# Minibinder edits against an exonuclease domain-containing protein

The target was an exonuclease domain-containing protein from Pseudomonadota.

Target sequence: MSRDTPSPPAILDVEASGFGRDSYPIEVGYVLPDGRARCTLIRPAPGWVHWDPQAEAVHHIPREAVLRHGREVGDVARWLNEELGGLTVYTDGWAHDYPWLSALFEEAGCSWRFKLDSLRSLLDEQEATHWHALKQQVGRELKLERHRASADARLLQSTYLRLKHPP

Starting binder sequence: MSKEDFRYKFVDIVMEAAEKHNLPPELVRRLMDVIGFGPFDDVFLVQLERFANSKNPTVRELYEILKDFFEEWKKSQ

All structures and outcomes here were computed by a structure prediction model, and real binding may differ.

## Helix 3 of the binder

Trial 1 made the edit V43->D, and predicted binding was greatly reduced relative to the starting design, the initial reference. V43 had rested against the target's A128, whereas the variant could not be placed reliably. A charged carboxylate was probably a poor partner for alanine's nonpolar methyl group.

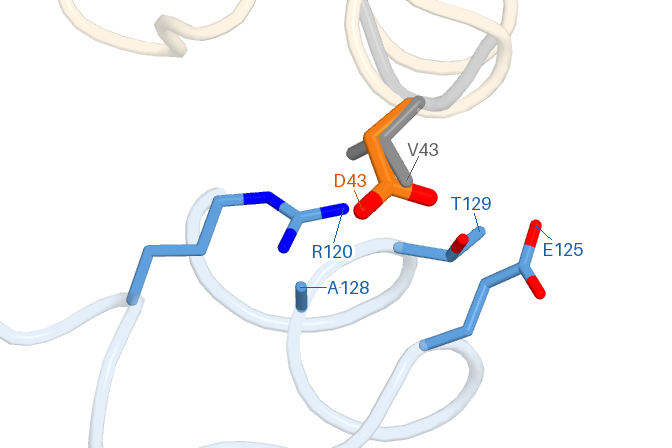
V43->D laid onto the earlier pose near target R120, E125, A128 and T129, with the old side chain gray, the new one orange and target residues blue. In every panel, a dashed line is a polar contact in that particular model; only those that persist from model to model count as bonds in the text.

In trial 2, Q47->N was predicted to bind far more tightly and became the reference for the trials that followed. The shorter amide still lay against target H132 but gave up glutamine's hydrogen bonds to the backbone of target A128 and T129. Elsewhere, binder M15 reached target F19, binder A18 formed a backbone hydrogen bond to target Q54, and binder V43 met target E125. The shorter side chain may have let the whole binder settle more closely.

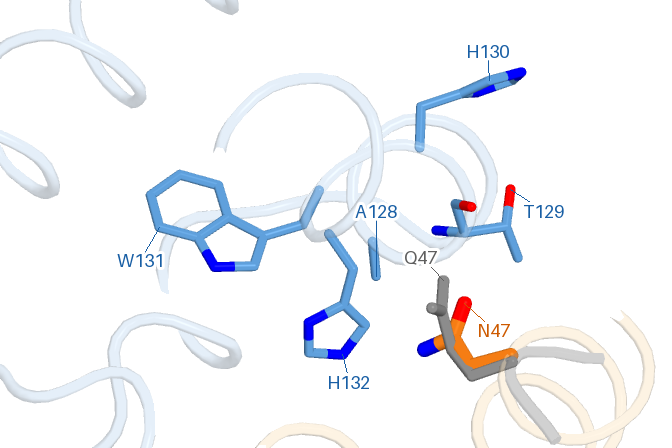
Q47->N beside target residues A128 to H132.

## The end of helix 2 and the face of helix 1

With G36->D, trial 3 was expected to be a much weaker binder. This glycine in helix 2 had formed backbone-to-backbone hydrogen bonds with target W94 and A95, and the variant had no dependable docked position. Such a close approach between main chains likely left no room for a side chain.

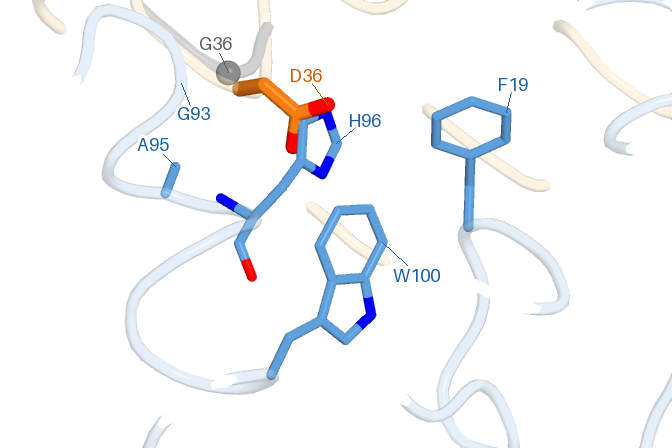
G36->D laid onto the earlier pose near target F19, G93, A95, H96 and W100.

Trial 4, F37->G, was far less likely to bind, by the model. The phenyl ring had nestled among target D92, R120, A128, W131 and H132, while glycine only grazed target S118 and R120. Removing the ring presumably emptied a pocket that anchored the binder.

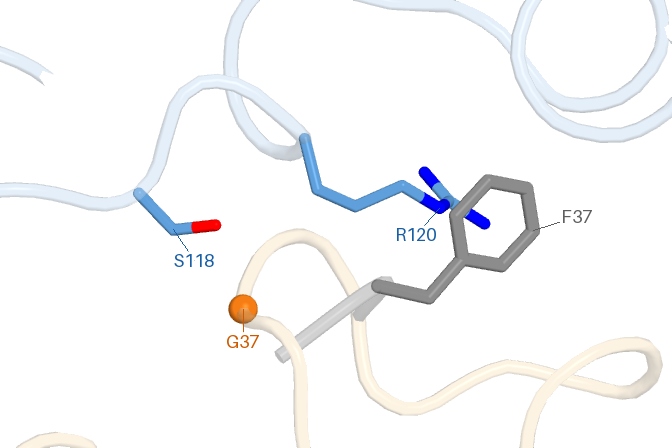
F37->G near target S118 and R120, with the old binder laid onto the new pose.

Y8->D, in trial 5, was predicted to bind worse. The tyrosine on helix 1 had covered G20 and R21 in a target loop. Aspartate lost G20 but made a salt bridge with R21, which also gained a bridge to binder D12 and lost its bridge to binder D5. The new charge pairs apparently could not replace the ring's broad surface.

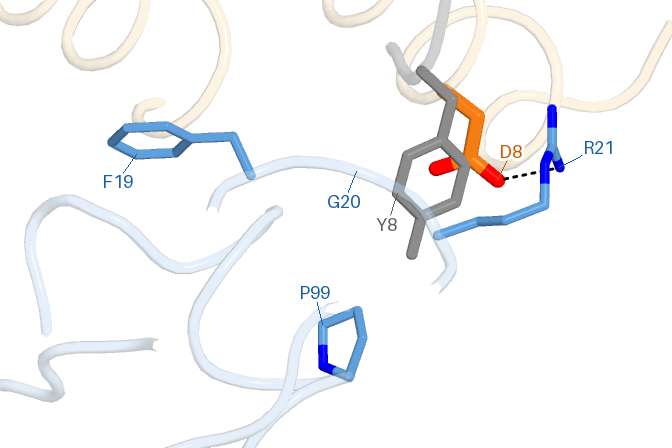
Y8->D beside target F19, G20, R21 and P99.

Trial 6 tested F37->Y, and predicted binding fell sharply. Although the edit added only a hydroxyl, the model no longer found a convincing arrangement for the complex. The pocket beside target W131 may have lacked space or a hydrogen-bond partner at the ring's tip.

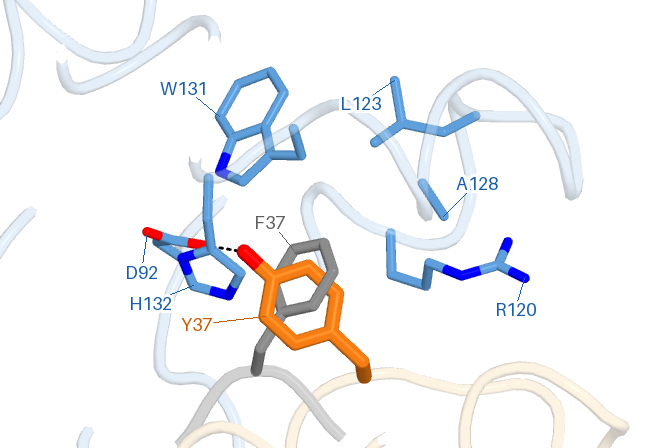
F37->Y with target D92, R120, L123, A128, W131 and H132.

## Side chains along helices 1 and 2

R29->V made trial 7 a weaker binder in the prediction. Both side chains leaned on target V58 from helix 2, so the contacts did not explain the loss. One possibility is that valine, which branches close to the backbone, supported the helix less well than arginine.

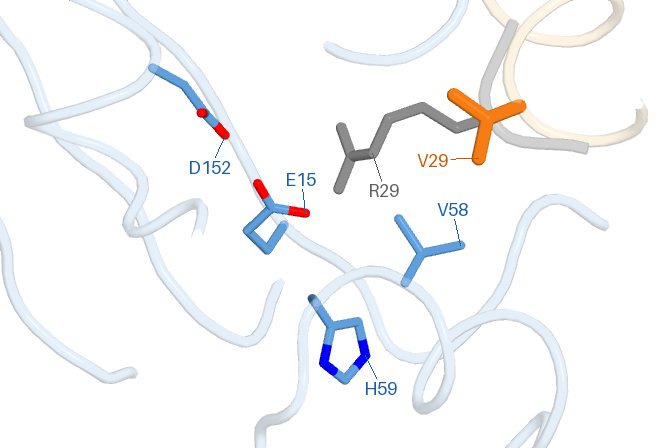
R29->V near target E15, V58, H59 and D152.

Trial 8 introduced Y8->E and was predicted to bind much more weakly. Glutamate hardly reached target R21, the contact with target G20 disappeared, and binder D5 again lost its salt bridge to R21. Unlike aspartate, it brought no replacement charge pairs, which may account for the larger drop.

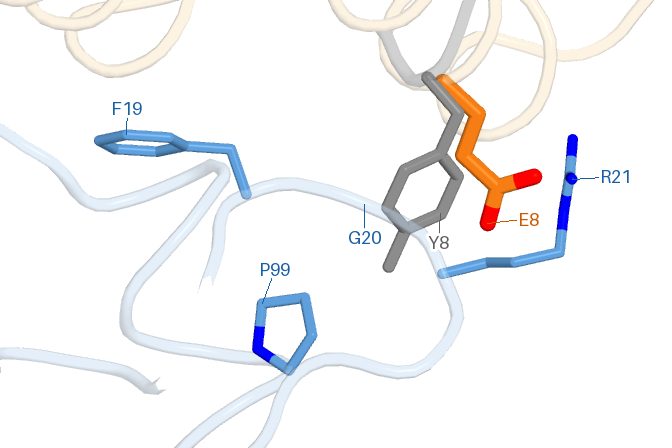
Y8->E beside target F19, G20, R21 and P99.

For V34->N, trial 9, predicted binding was also greatly reduced. Valine and asparagine alike only brushed target H132, though the distant salt bridge from binder D5 to target R21 was lost. The local contacts offered no explanation. A polar residue with a low helix preference may have unsettled helix 2 just ahead of G36 and F37.

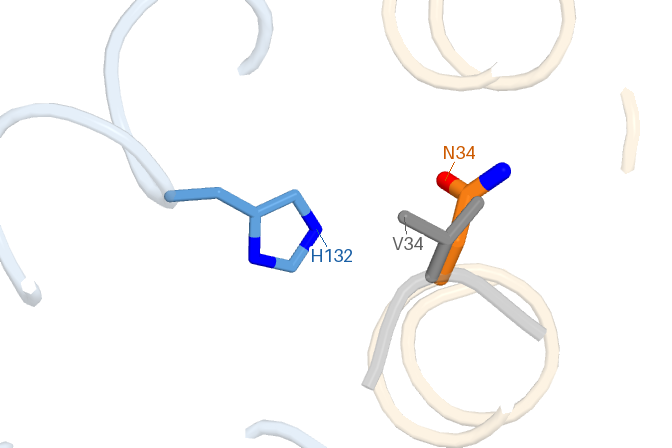
V34->N next to target H132.

In trial 10, F37->L was expected to bind far worse. Leucine kept contact with target D92, R120 and H132 and added backbone hydrogen bonds with target D92 and S118, but it fell short of target A128 and W131. A smaller hydrophobic group seemed unable to fill the pocket as the ring had.

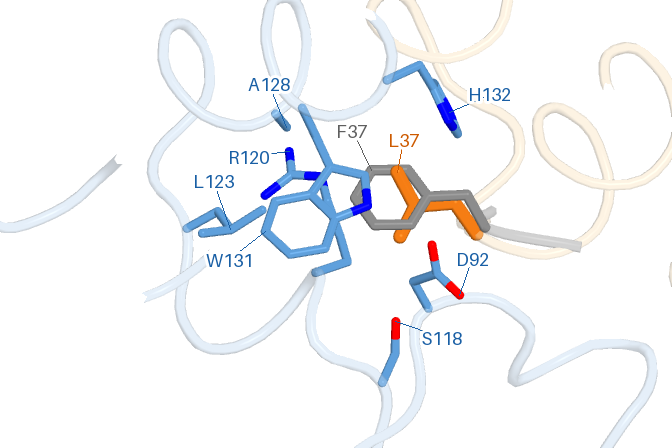
F37->L among target D92, S118, R120, L123, A128, W131 and H132.

R7->L left predicted binding essentially unchanged in trial 11, and the reference kept its arginine. On helix 1, R7 had touched target A95 and hydrogen-bonded to its backbone and to target H96. Leucine retained only the nonpolar contact with A95, while binder E4 gained a salt bridge to target R21. Either the hydrogen bonds contributed little or the new bridge offset their loss.

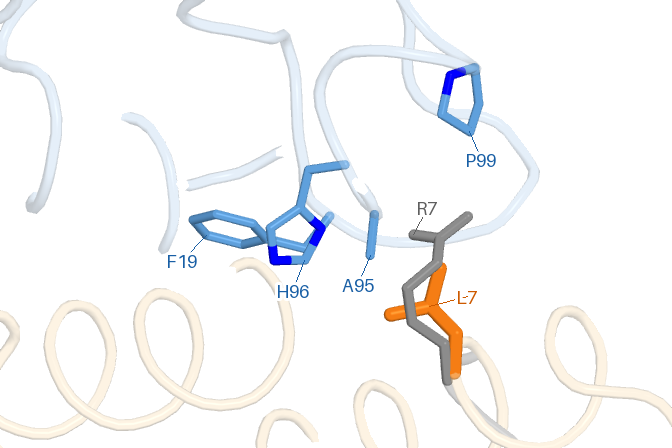
R7->L near target F19, A95, H96 and P99.

Trial 12, Y8->Q, was less likely to bind, by the model. The neutral amide lay against target R21 but missed G20, and R21 again exchanged binder D5 for binder D12 as its partner. Since glutamine also fell behind, the shared problem at position 8 was probably the missing ring more than added negative charge.

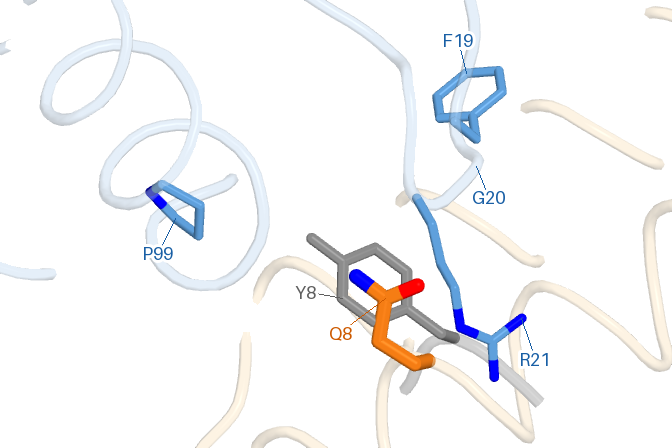
Y8->Q beside target F19, G20, R21 and P99.

## Helix 2 and the surface facing target F19

With G36->W in trial 13, predicted binding dropped steeply. In place of glycine's close backbone pairing with target W94 and A95, the model gave no trustworthy binding geometry. A large aromatic and a small acid had now fared alike, suggesting that the constraint here was space.

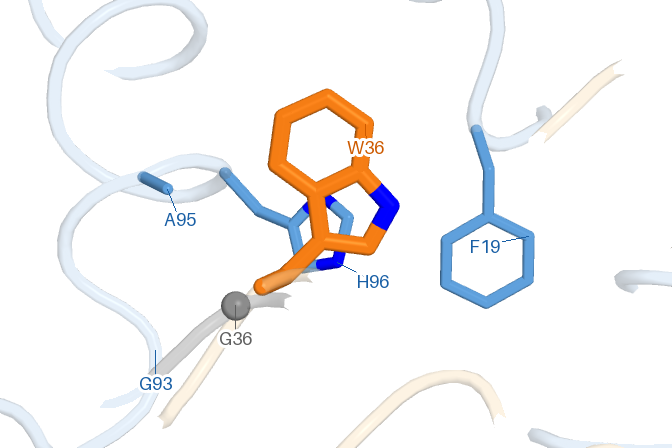
G36->W laid onto the earlier pose near target F19, G93, A95 and H96.

P25->V, trial 14, was expected to be a weaker binder. Proline and valine both sat against A57 and V58 on a target helix, so no lost contact accounted for the result. Proline's rigid ring may have helped set the start of the binder's helix 2.

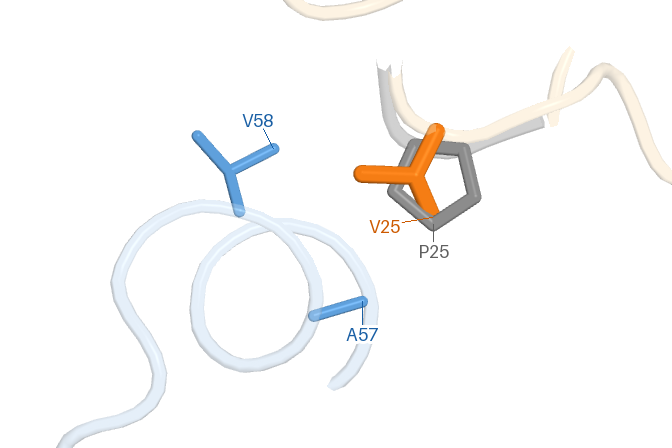
P25->V against target A57 and V58.

Trial 15 made the edit F37->W, which was predicted to bind about as well as the reference and was not carried forward. Tryptophan kept all of phenylalanine's partners and also reached target L123, while binder P39 lost its contact with target R120. The pocket appeared to accept a larger aromatic ring, with the extra reach perhaps cancelled by the loss next door.

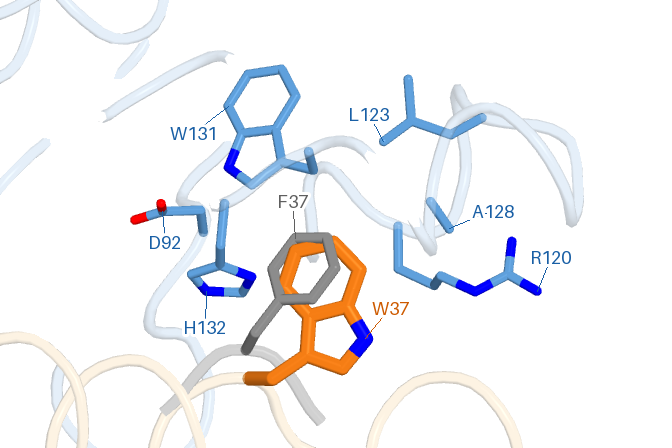
F37->W among target D92, R120, L123, A128, W131 and H132.

In trial 16, V11->W was predicted to bind much more weakly. Both residues met target F19 from helix 1. Farther away, binder F37 gained a backbone hydrogen bond to target S118 and binder V43 touched target R120. These changes suggested that the bulky indole had nudged the binder into a less favorable position.

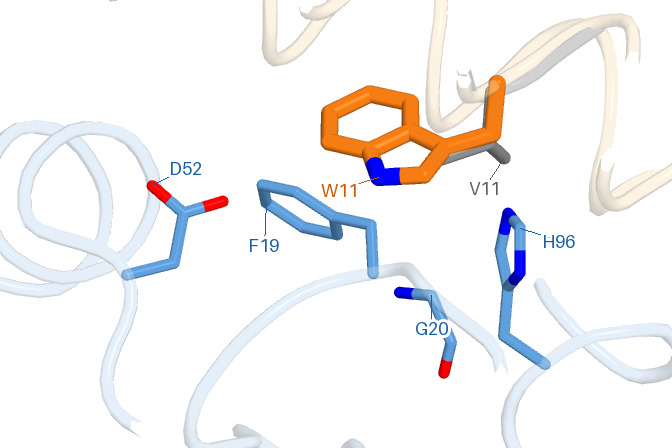
V11->W near target F19, G20, D52 and H96.

With R30->Q in trial 17, predicted binding was improved, and the variant became the reference. Both side chains on helix 2 only skimmed target Q136, so direct contacts did not explain the gain. Removing a positive charge may have eased repulsion from the neighboring target K135.

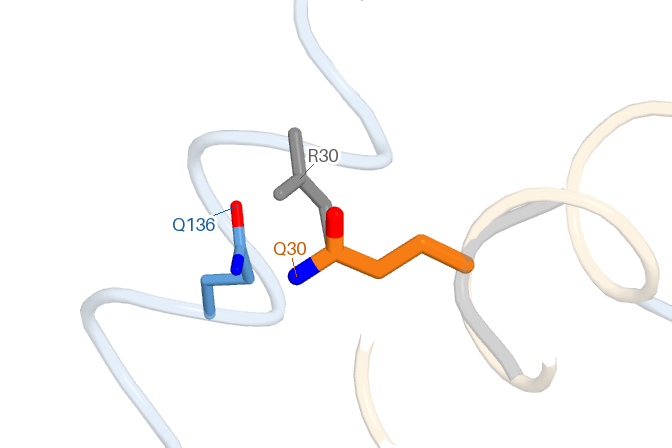
R30->Q next to target Q136.

## What the target wants from a binder

The best design overall carried Q47->N + R30->Q. It was predicted to bind far better than the starting design, with a confidently modelled interface.

Final binder sequence: MSKEDFRYKFVDIVMEAAEKHNLPPELVRQLMDVIGFGPFDDVFLVNLERFANSKNPTVRELYEILKDFFEEWKKSQ

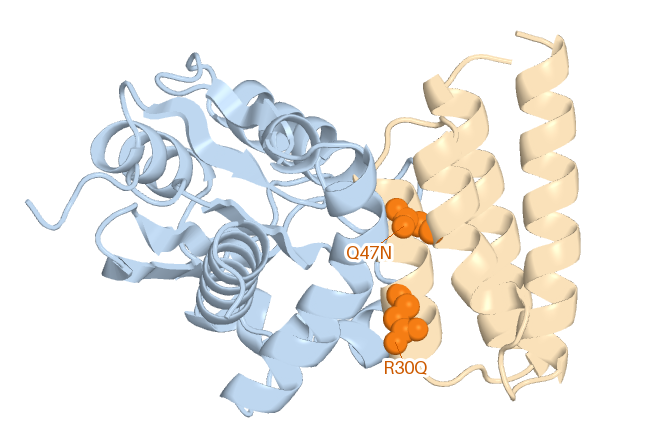
The final complex, with the target pale blue, the binder pale orange and the side chains that differ from the start as orange spheres.

The predictions favored an interface built around binder positions 36 and 37: glycine for backbone pairing with target W94 and A95, then phenylalanine or tryptophan for the pocket beside target R120, W131 and H132. They disfavored adding a side chain at 36, and either shrinking the residue at 37 or giving it a hydroxyl.

On helix 1, they favored tyrosine over nonaromatic polar residues at 8, covering target G20 and R21, and compact valine over tryptophan at 11, against target F19. Position 7 tolerated arginine or leucine. On helix 2, they preferred P25 and R29 to valine beside target V58, valine to asparagine at 34, and neutral glutamine to arginine at 30. On helix 3, they favored nonpolar valine over aspartate at 43 and the shorter amide at 47, beside target H132.

Salt bridges from binder D5, D33 and D41 to target R21, K135 and R120 remained in the final model, though those binder positions were never edited. Overall, the predictions favored close fit and preserved aromatic contacts over trading them for extra hydrogen bonds or charge pairs.